# Side-chain swaps in a minibinder against bacterial tRNA-specific adenosine deaminase

The target deaminase: MEKYFIEQALLQSNKARSIDEVPIGALIVKDNKIIATAYNKKEKNKNPLGHAELIAIKKACKKLRSWRLNGCSIYVTLEPCSMCLSAIIQARIDNVYFGASDPKSGACGGLFNLLDQKGFNHYPNIKNLKIDACSTILKDYFKSKRNNSK

The starting 69-residue binder: GEEEEEEEEKKRKKKAATAAHFAAFKALMAEKRAVEAKLGPSEEIDEFFDSLSDELTQILIEEQEKILQ

Predicted complex (target, then binder):
Amino acid sequence: MEKYFIEQALLQSNKARSIDEVPIGALIVKDNKIIATAYNKKEKNKNPLGHAELIAIKKACKKLRSWRLNGCSIYVTLEPCSMCLSAIIQARIDNVYFGASDPKSGACGGLFNLLDQKGFNHYPNIKNLKIDACSTILKDYFKSKRNNSK
Amino acid sequence: GEEEEEEEEKKRKKKAATAAHFAAFKALMAEKRAVEAKLGPSEEIDEFFDSLSDELTQILIEEQEKILQ
């Protein structure tokens, strides 16, 4: 099931790429069912909060009519940054699965590990699925942006 | 054999469903750009088109489940 869900998140990331956004996709799962999907919209909406994870969380909370997402898992193609991981903690999400590590901004071990800090009210389980396609789509995207400037 | 042909048919159906999904998504985004050109971008326009994209995603999920049966 992990492979199926991360592949669906990757499909969302391809939607972002098709509209010239950084190709990051996310989804929220409860009871083995996808209840929310999202893709990155930061540039298009001119919104620094336009991360796929935050959009997915907002949709899931609306669908469940709750700010709490206990029993939910989030699947995201790129390691969450500290902003998104903090939102995941606030939402009480049980599990975080990500496809690719982010050494520049990842808060789940890539740049640093936010969960090394004690005192949070909730600690999600974290798993890096190490999905090559999630890394490749990002590398290809940024390569194409660099080449177009020349 | 028959089993190999069935598996190849499932792969063709999955590829076709995915291609149709992205074609529909691109058409939806073209409609969104046309609306934004007339009215200007807004959160309401974004939410409306996002809800339609979510319906497209749900249709694809259901189609993939049928193919696996």

The binder's two helices meet a target helix bearing Leu11 and Lys15, strand residues including Ile34 and Tyr39, and the charged Lys41 and Lys59. All structures and outcomes here are computed, and none has been measured. Swapped residues are the binder's, and the partners they touch are the target's.

## 1. Phe25 to Gly

Phe25, in the first helix, rests against target Lys15, Ile19 and Tyr39. Can glycine stand in?

Prediction: The swap is expected to reduce affinity. No reliable pose emerges, probably because glycine removes the packing surface and loosens the helix.

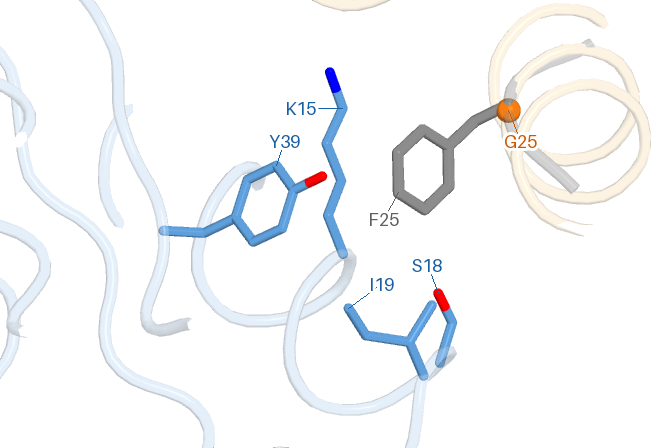
Phe25 to Gly, overlaid on the earlier pose near Lys15, Ile19 and Tyr39, with the old side chain gray, the new orange and target residues blue. In every panel, a dashed line is a polar contact in that particular model; the text goes by what most predictions agree on, which may be fewer bonds.

## 2. Thr18 to Asn

Thr18, also in the first helix, has no steady partner. What does an amide do here?

Prediction: This candidate is predicted to be neutral. Asn18 reaches target Leu11, but binder Ser53 loses its hydrogen bond to Lys15, and the shifts may cancel.

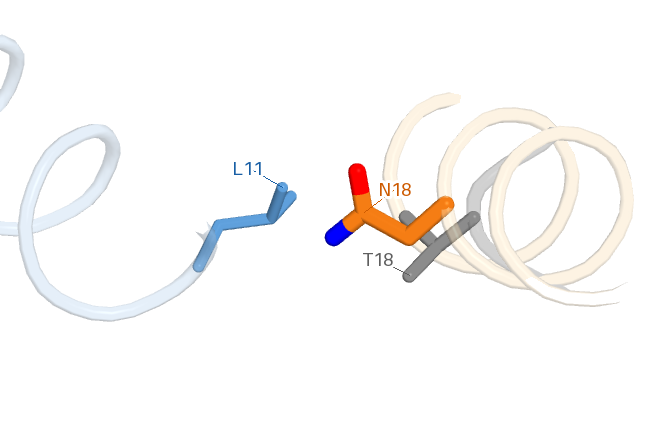
Thr18 to Asn beside target Leu11.

## 3. Glu47 to Leu, Ile61 to Leu

In the second helix, Glu47 makes no lasting contact, while Ile61 leans on target Ile34. How do two leucines fare?

Prediction: Affinity is expected to stay about level. Leu47 finds no partner, and Leu61 keeps Ile34 while adding Gln8, apparently an equivalent hydrophobic fit.

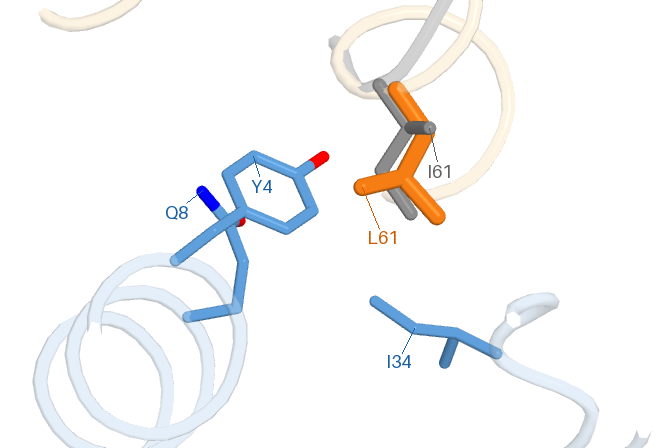
Ile61 to Leu with target Tyr4, Gln8 and Ile34.

## 4. Asp54 to Trp

Asp54, in the second helix, forms a salt bridge with target Lys59. Can a large ring replace it?

Prediction: The swap is predicted to be deleterious, leaving the pose uncertain. Lost charge or added bulk could be responsible.

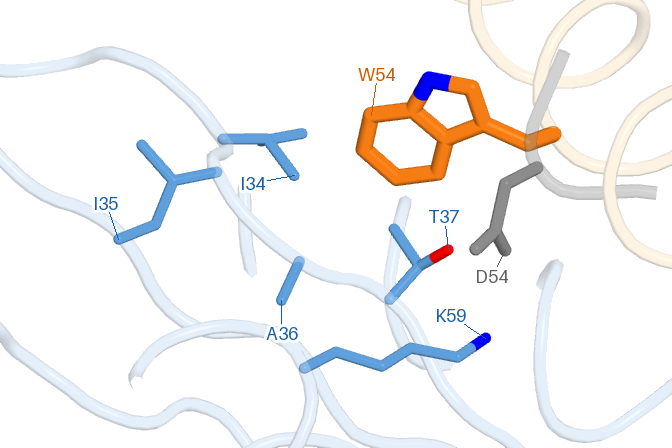
Asp54 to Trp near target Thr37 and Lys59.

## 5. Asp54 to Gln

Would a polar, uncharged side chain serve in place of that bridge to Lys59?

Prediction: Glutamine is also expected to reduce affinity, again without a dependable pose. Both replacements remove the negative charge, making that the likelier cause.

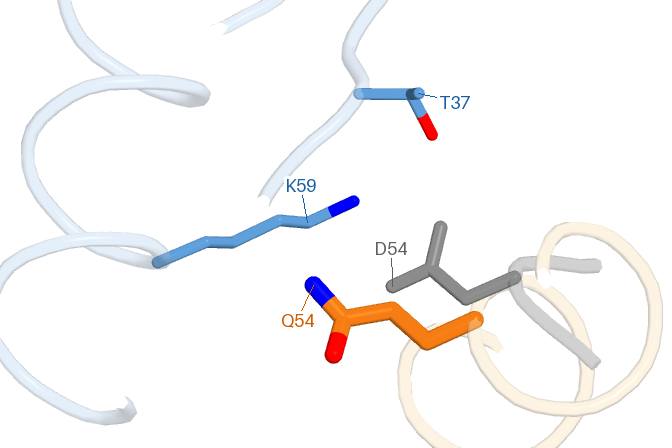
Asp54 to Gln, superimposed on the earlier pose, with target Thr37 and Lys59.

## 6. Lys14 to Met, Phe22 to Met

Binder Lys14 has no steady partner, while Phe22 covers target Leu11, Asn14 and Lys15. What do two methionines bring?

Prediction: The pair is expected to enhance affinity and becomes the running best. Met22 keeps those partners and Met14 grazes Tyr4. Binder Thr18 and Leu68 pick up Leu11 and Tyr4 respectively, though Ser53 and Leu60 lose contacts. Flexible side chains may let the helices settle better, but neither swap can be credited alone.

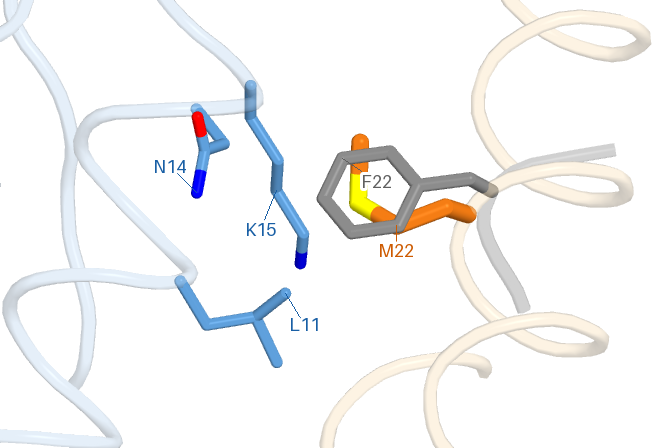
Phe22 to Met against target Leu11, Asn14 and Lys15.

## 7. Ile61 to Phe, Glu65 to Thr

Ile61 sits on target Ile34, and Glu65 only brushes Lys33. What follows from enlarging one and shortening the other?

Prediction: Together they are predicted to be neutral. Phe61 spans Tyr4 and Ile34, Thr65 has no partner, and binder Met29 leaves Ile19. Position 61 seems to accept varied hydrophobic shapes.

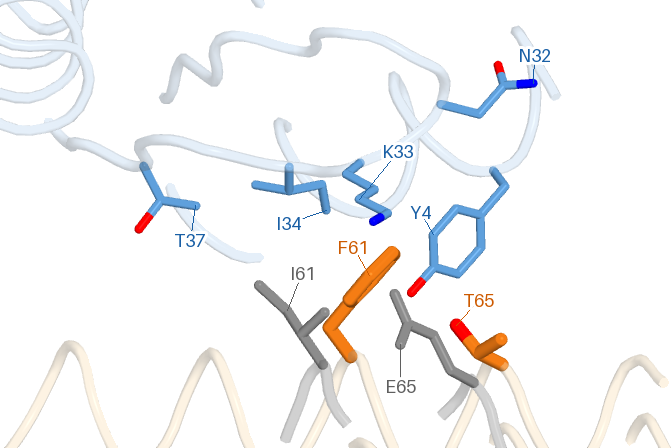
Ile61 to Phe and Glu65 to Thr near target Tyr4, Lys33 and Ile34.

## 8. Phe25 to Ile, Gln64 to Glu

Phe25 lies against target Lys15, Ile19 and Tyr39, while Gln64 packs and hydrogen-bonds with Tyr4. Can related side chains do these jobs?

Prediction: This candidate is expected to reduce affinity sharply, and no convincing pose remains. The glycine result casts suspicion on losing the ring, although the new charge may contribute.

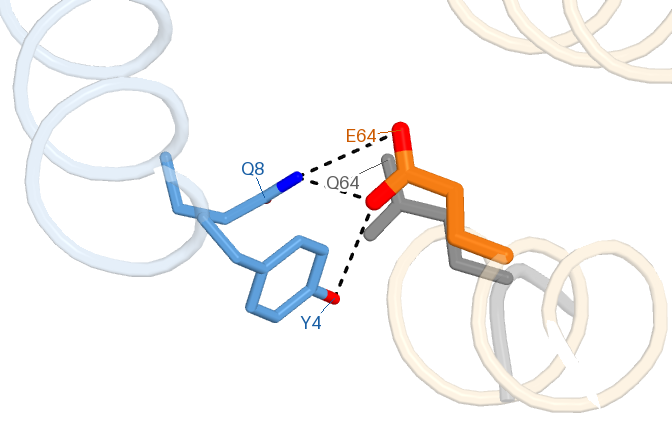
Gln64 to Glu with target Tyr4 and Gln8.

## 9. Met22 to Ala

Met22 stretches over target Leu11, Asn14 and Lys15. Is a methyl group enough?

Prediction: Alanine is predicted to be strongly deleterious. The model cannot place the binder confidently, which suggests this patch needs a large nonpolar cover.

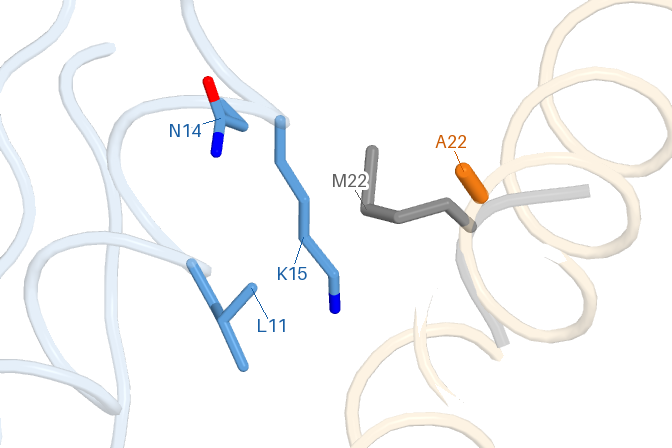
Met22 to Ala facing target Leu11, Asn14 and Lys15.

## 10. Thr57 to Phe, Leu60 to Phe

Thr57 touches target Thr37 and hydrogen-bonds to Lys15, while Leu60 skims Gln8 and Leu11. What happens with two rings?

Prediction: Little change in affinity is expected. Phe57 meets Ile34 and Thr37, and Phe60 meets Leu11, but the hydrogen bond goes and binder Thr18, Ile61 and Leu68 lose contacts. The rings seem merely to redistribute packing.

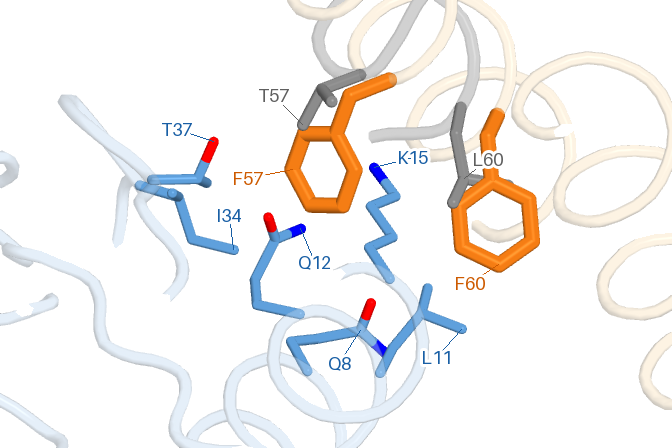
Thr57 to Phe and Leu60 to Phe near target Leu11, Lys15, Ile34 and Thr37.

## 11. Gln64 to Asn

Gln64 both packs against target Tyr4 and hydrogen-bonds to it. Does the amide's reach matter?

Prediction: Shortening it is predicted to be neutral. Asn64 keeps only the packing, and binder Met14 closes on Tyr4, perhaps compensating.

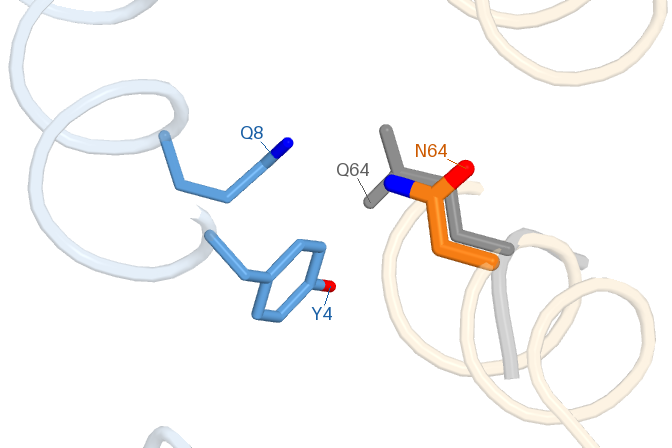
Gln64 to Asn beside target Tyr4 and Gln8.

## 12. Thr18 to Asn

With both methionines present, Thr18 touches target Leu11. How does asparagine fare in this setting?

Prediction: Now it is predicted to be beneficial, and it joins the running best. Asn18 stays on Leu11, and binder Lys26 gains Ser18. The contacts hardly explain the difference from candidate 2, though the neighbouring methionines may matter.

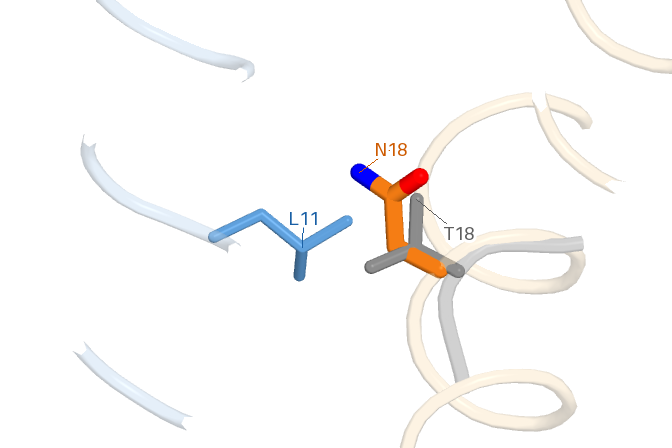
Thr18 to Asn next to target Leu11.

## 13. Leu68 to Ala

Leu68, near the end of the second helix, rests on target Tyr4. Can it be trimmed?

Prediction: Trimming is expected to reduce affinity. Ala68 falls short of Tyr4, and binder Asn18 slips off Leu11, so the leucine may steady this end of the interface.

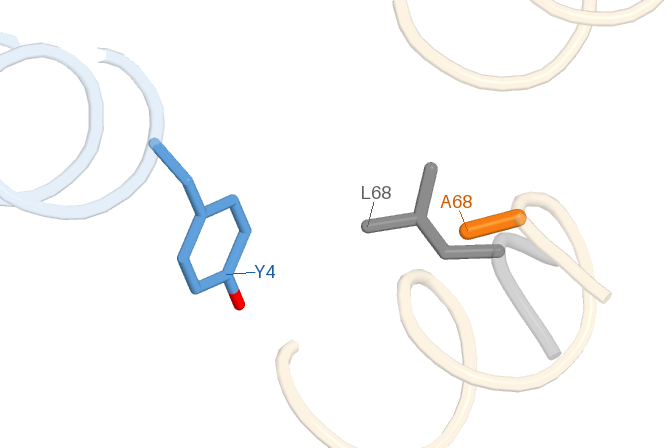
Leu68 to Ala with target Tyr4.

## 14. His21 to Tyr

His21, in the first helix, packs and hydrogen-bonds with target Lys15. What would a phenol ring change?

Prediction: Tyrosine is expected to enhance affinity and is carried forward. It keeps both interactions, adds packing on Leu11 and hydrogen-bonds to Gln12, plausibly through its longer reach. Binder Ser53 also regains Lys15.

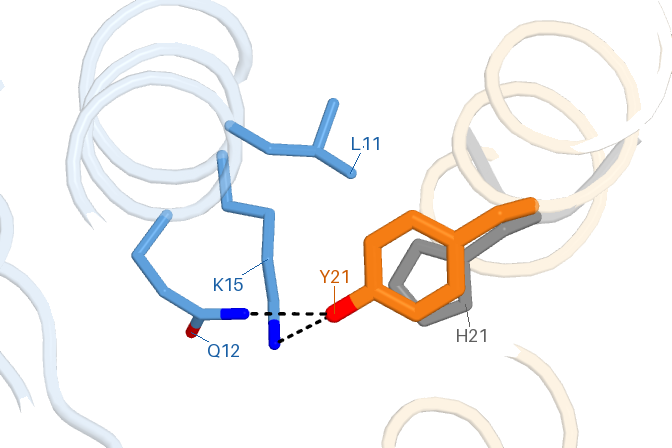
His21 to Tyr among target Leu11, Gln12 and Lys15.

## 15. Phe25 to Pro

Phe25 currently presses on target Lys15 and Tyr39. Will proline's ring do?

Prediction: A steep loss of affinity is expected, with no trustworthy pose. Like glycine and isoleucine, proline lacks a broad aromatic face, and it probably distorts the helix too.

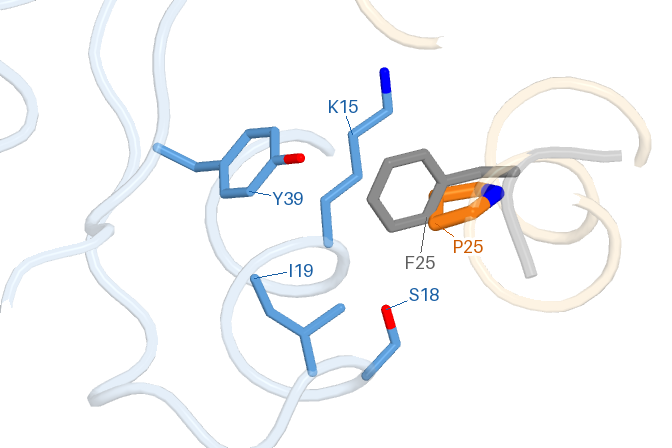
Phe25 to Pro near target Lys15, Ile19 and Tyr39.

## 16. Ser53 to Asp

Ser53, in the second helix, hydrogen-bonds to target Lys15. What does a negative charge do here?

Prediction: The swap is predicted to be beneficial and enters the running best. Asp53 forms a salt bridge with Lys15, which apparently outweighs the one binder Asp50 loses with Lys59.

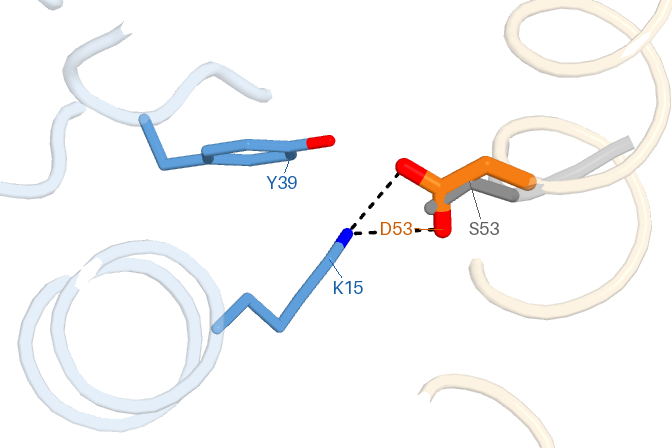
Ser53 to Asp with target Lys15 and Tyr39.

## 17. Tyr21 to His

Tyr21 engages target Leu11, Gln12 and Lys15. What if histidine returns, with Asp53 in place?

Prediction: The reversal is predicted to be neutral, so Tyr21 stays. His21 holds only Lys15, but binder Asp50 regains Lys59 and Thr57 hydrogen-bonds to Lys15. Tyrosine's advantage seems to depend on its surroundings.

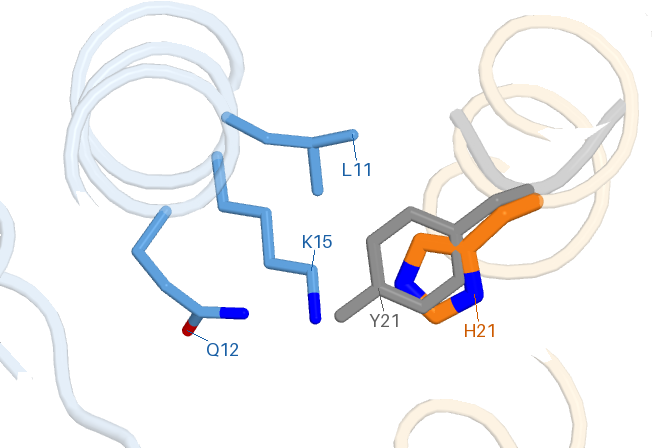
Tyr21 to His beside target Leu11, Gln12 and Lys15.

## 18. Ala37 to Ser, Thr57 to Leu

Binder Ala37 has no steady partner, and Thr57 lies against target Thr37. How does changing the polarity of both play out?

Prediction: The pair is expected to reduce affinity. Ser37 stays unpaired and Leu57 keeps Thr37, but binder Asn18, Tyr21 and Phe25 lose Leu11, Gln12 and Ile19 respectively. The first helix may shift, though which swap is responsible is unclear.

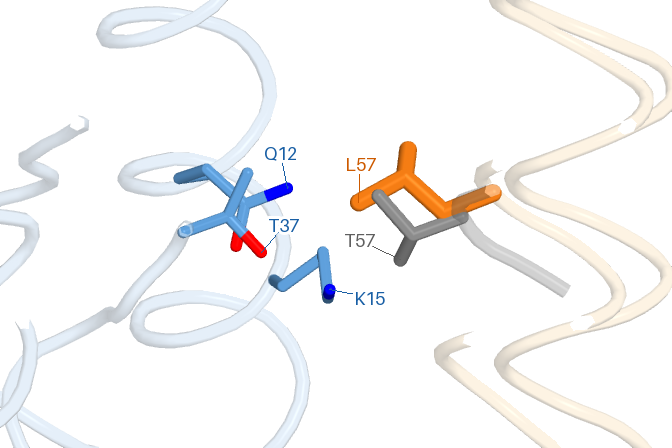
Thr57 to Leu near target Gln12, Lys15 and Thr37.

## 19. Tyr21 to Trp, Leu68 to Ile

Tyr21 packs on target Leu11 and Lys15 and hydrogen-bonds to Gln12 and Lys15, while Leu68 touches Tyr4. What do a bigger ring and different branching do?

Prediction: This candidate is predicted to be strongly deleterious and is dropped. Both positions keep their packing partners, but Trp21 makes neither hydrogen bond, and binder Met22 and Lys26 lose Leu11 and Ser18. Both histidine and tyrosine bond to Lys15, so that loss may matter, though Ile68 could share responsibility.

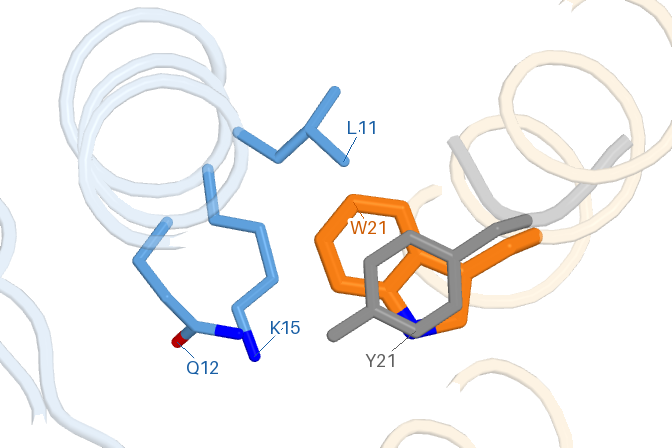
Tyr21 to Trp with target Leu11, Gln12 and Lys15.

## What this target wants

The best design overall is candidate 16: GEEEEEEEEKKRKMKAANAAYMAAFKALMAEKRAVEAKLGPSEEIDEFFDSLDDELTQILIEEQEKILQ

It carries Met14, Asn18, Tyr21, Met22 and Asp53, and is predicted to bind far better than the start, with a confidently modelled interface.

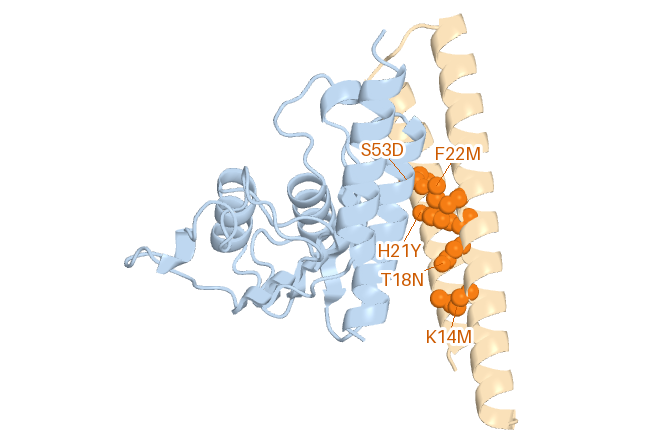
The final complex, with the target pale blue, the binder pale orange and side chains that differ from the start as orange spheres.

The predictions favor surrounding target Lys15, with nonpolar groups along its chain and polar partners at its tip. On the binder, that means phenylalanine at 25, a large hydrophobic residue such as methionine at 22, a hydrogen-bonding ring such as tyrosine or histidine at 21, and aspartate at 53. They also favor Asp54 opposite target Lys59, Leu68 on target Tyr4 and, alongside the methionines, Asn18 on target Leu11. Position 61 appears to accept several hydrophobic residues, and 64 either amide.

They argue against losing the aromatic ring at 25, cutting 22 or 68 down to alanine, or removing the charge at 54. Extra bulk on the second helix brings no predicted gain.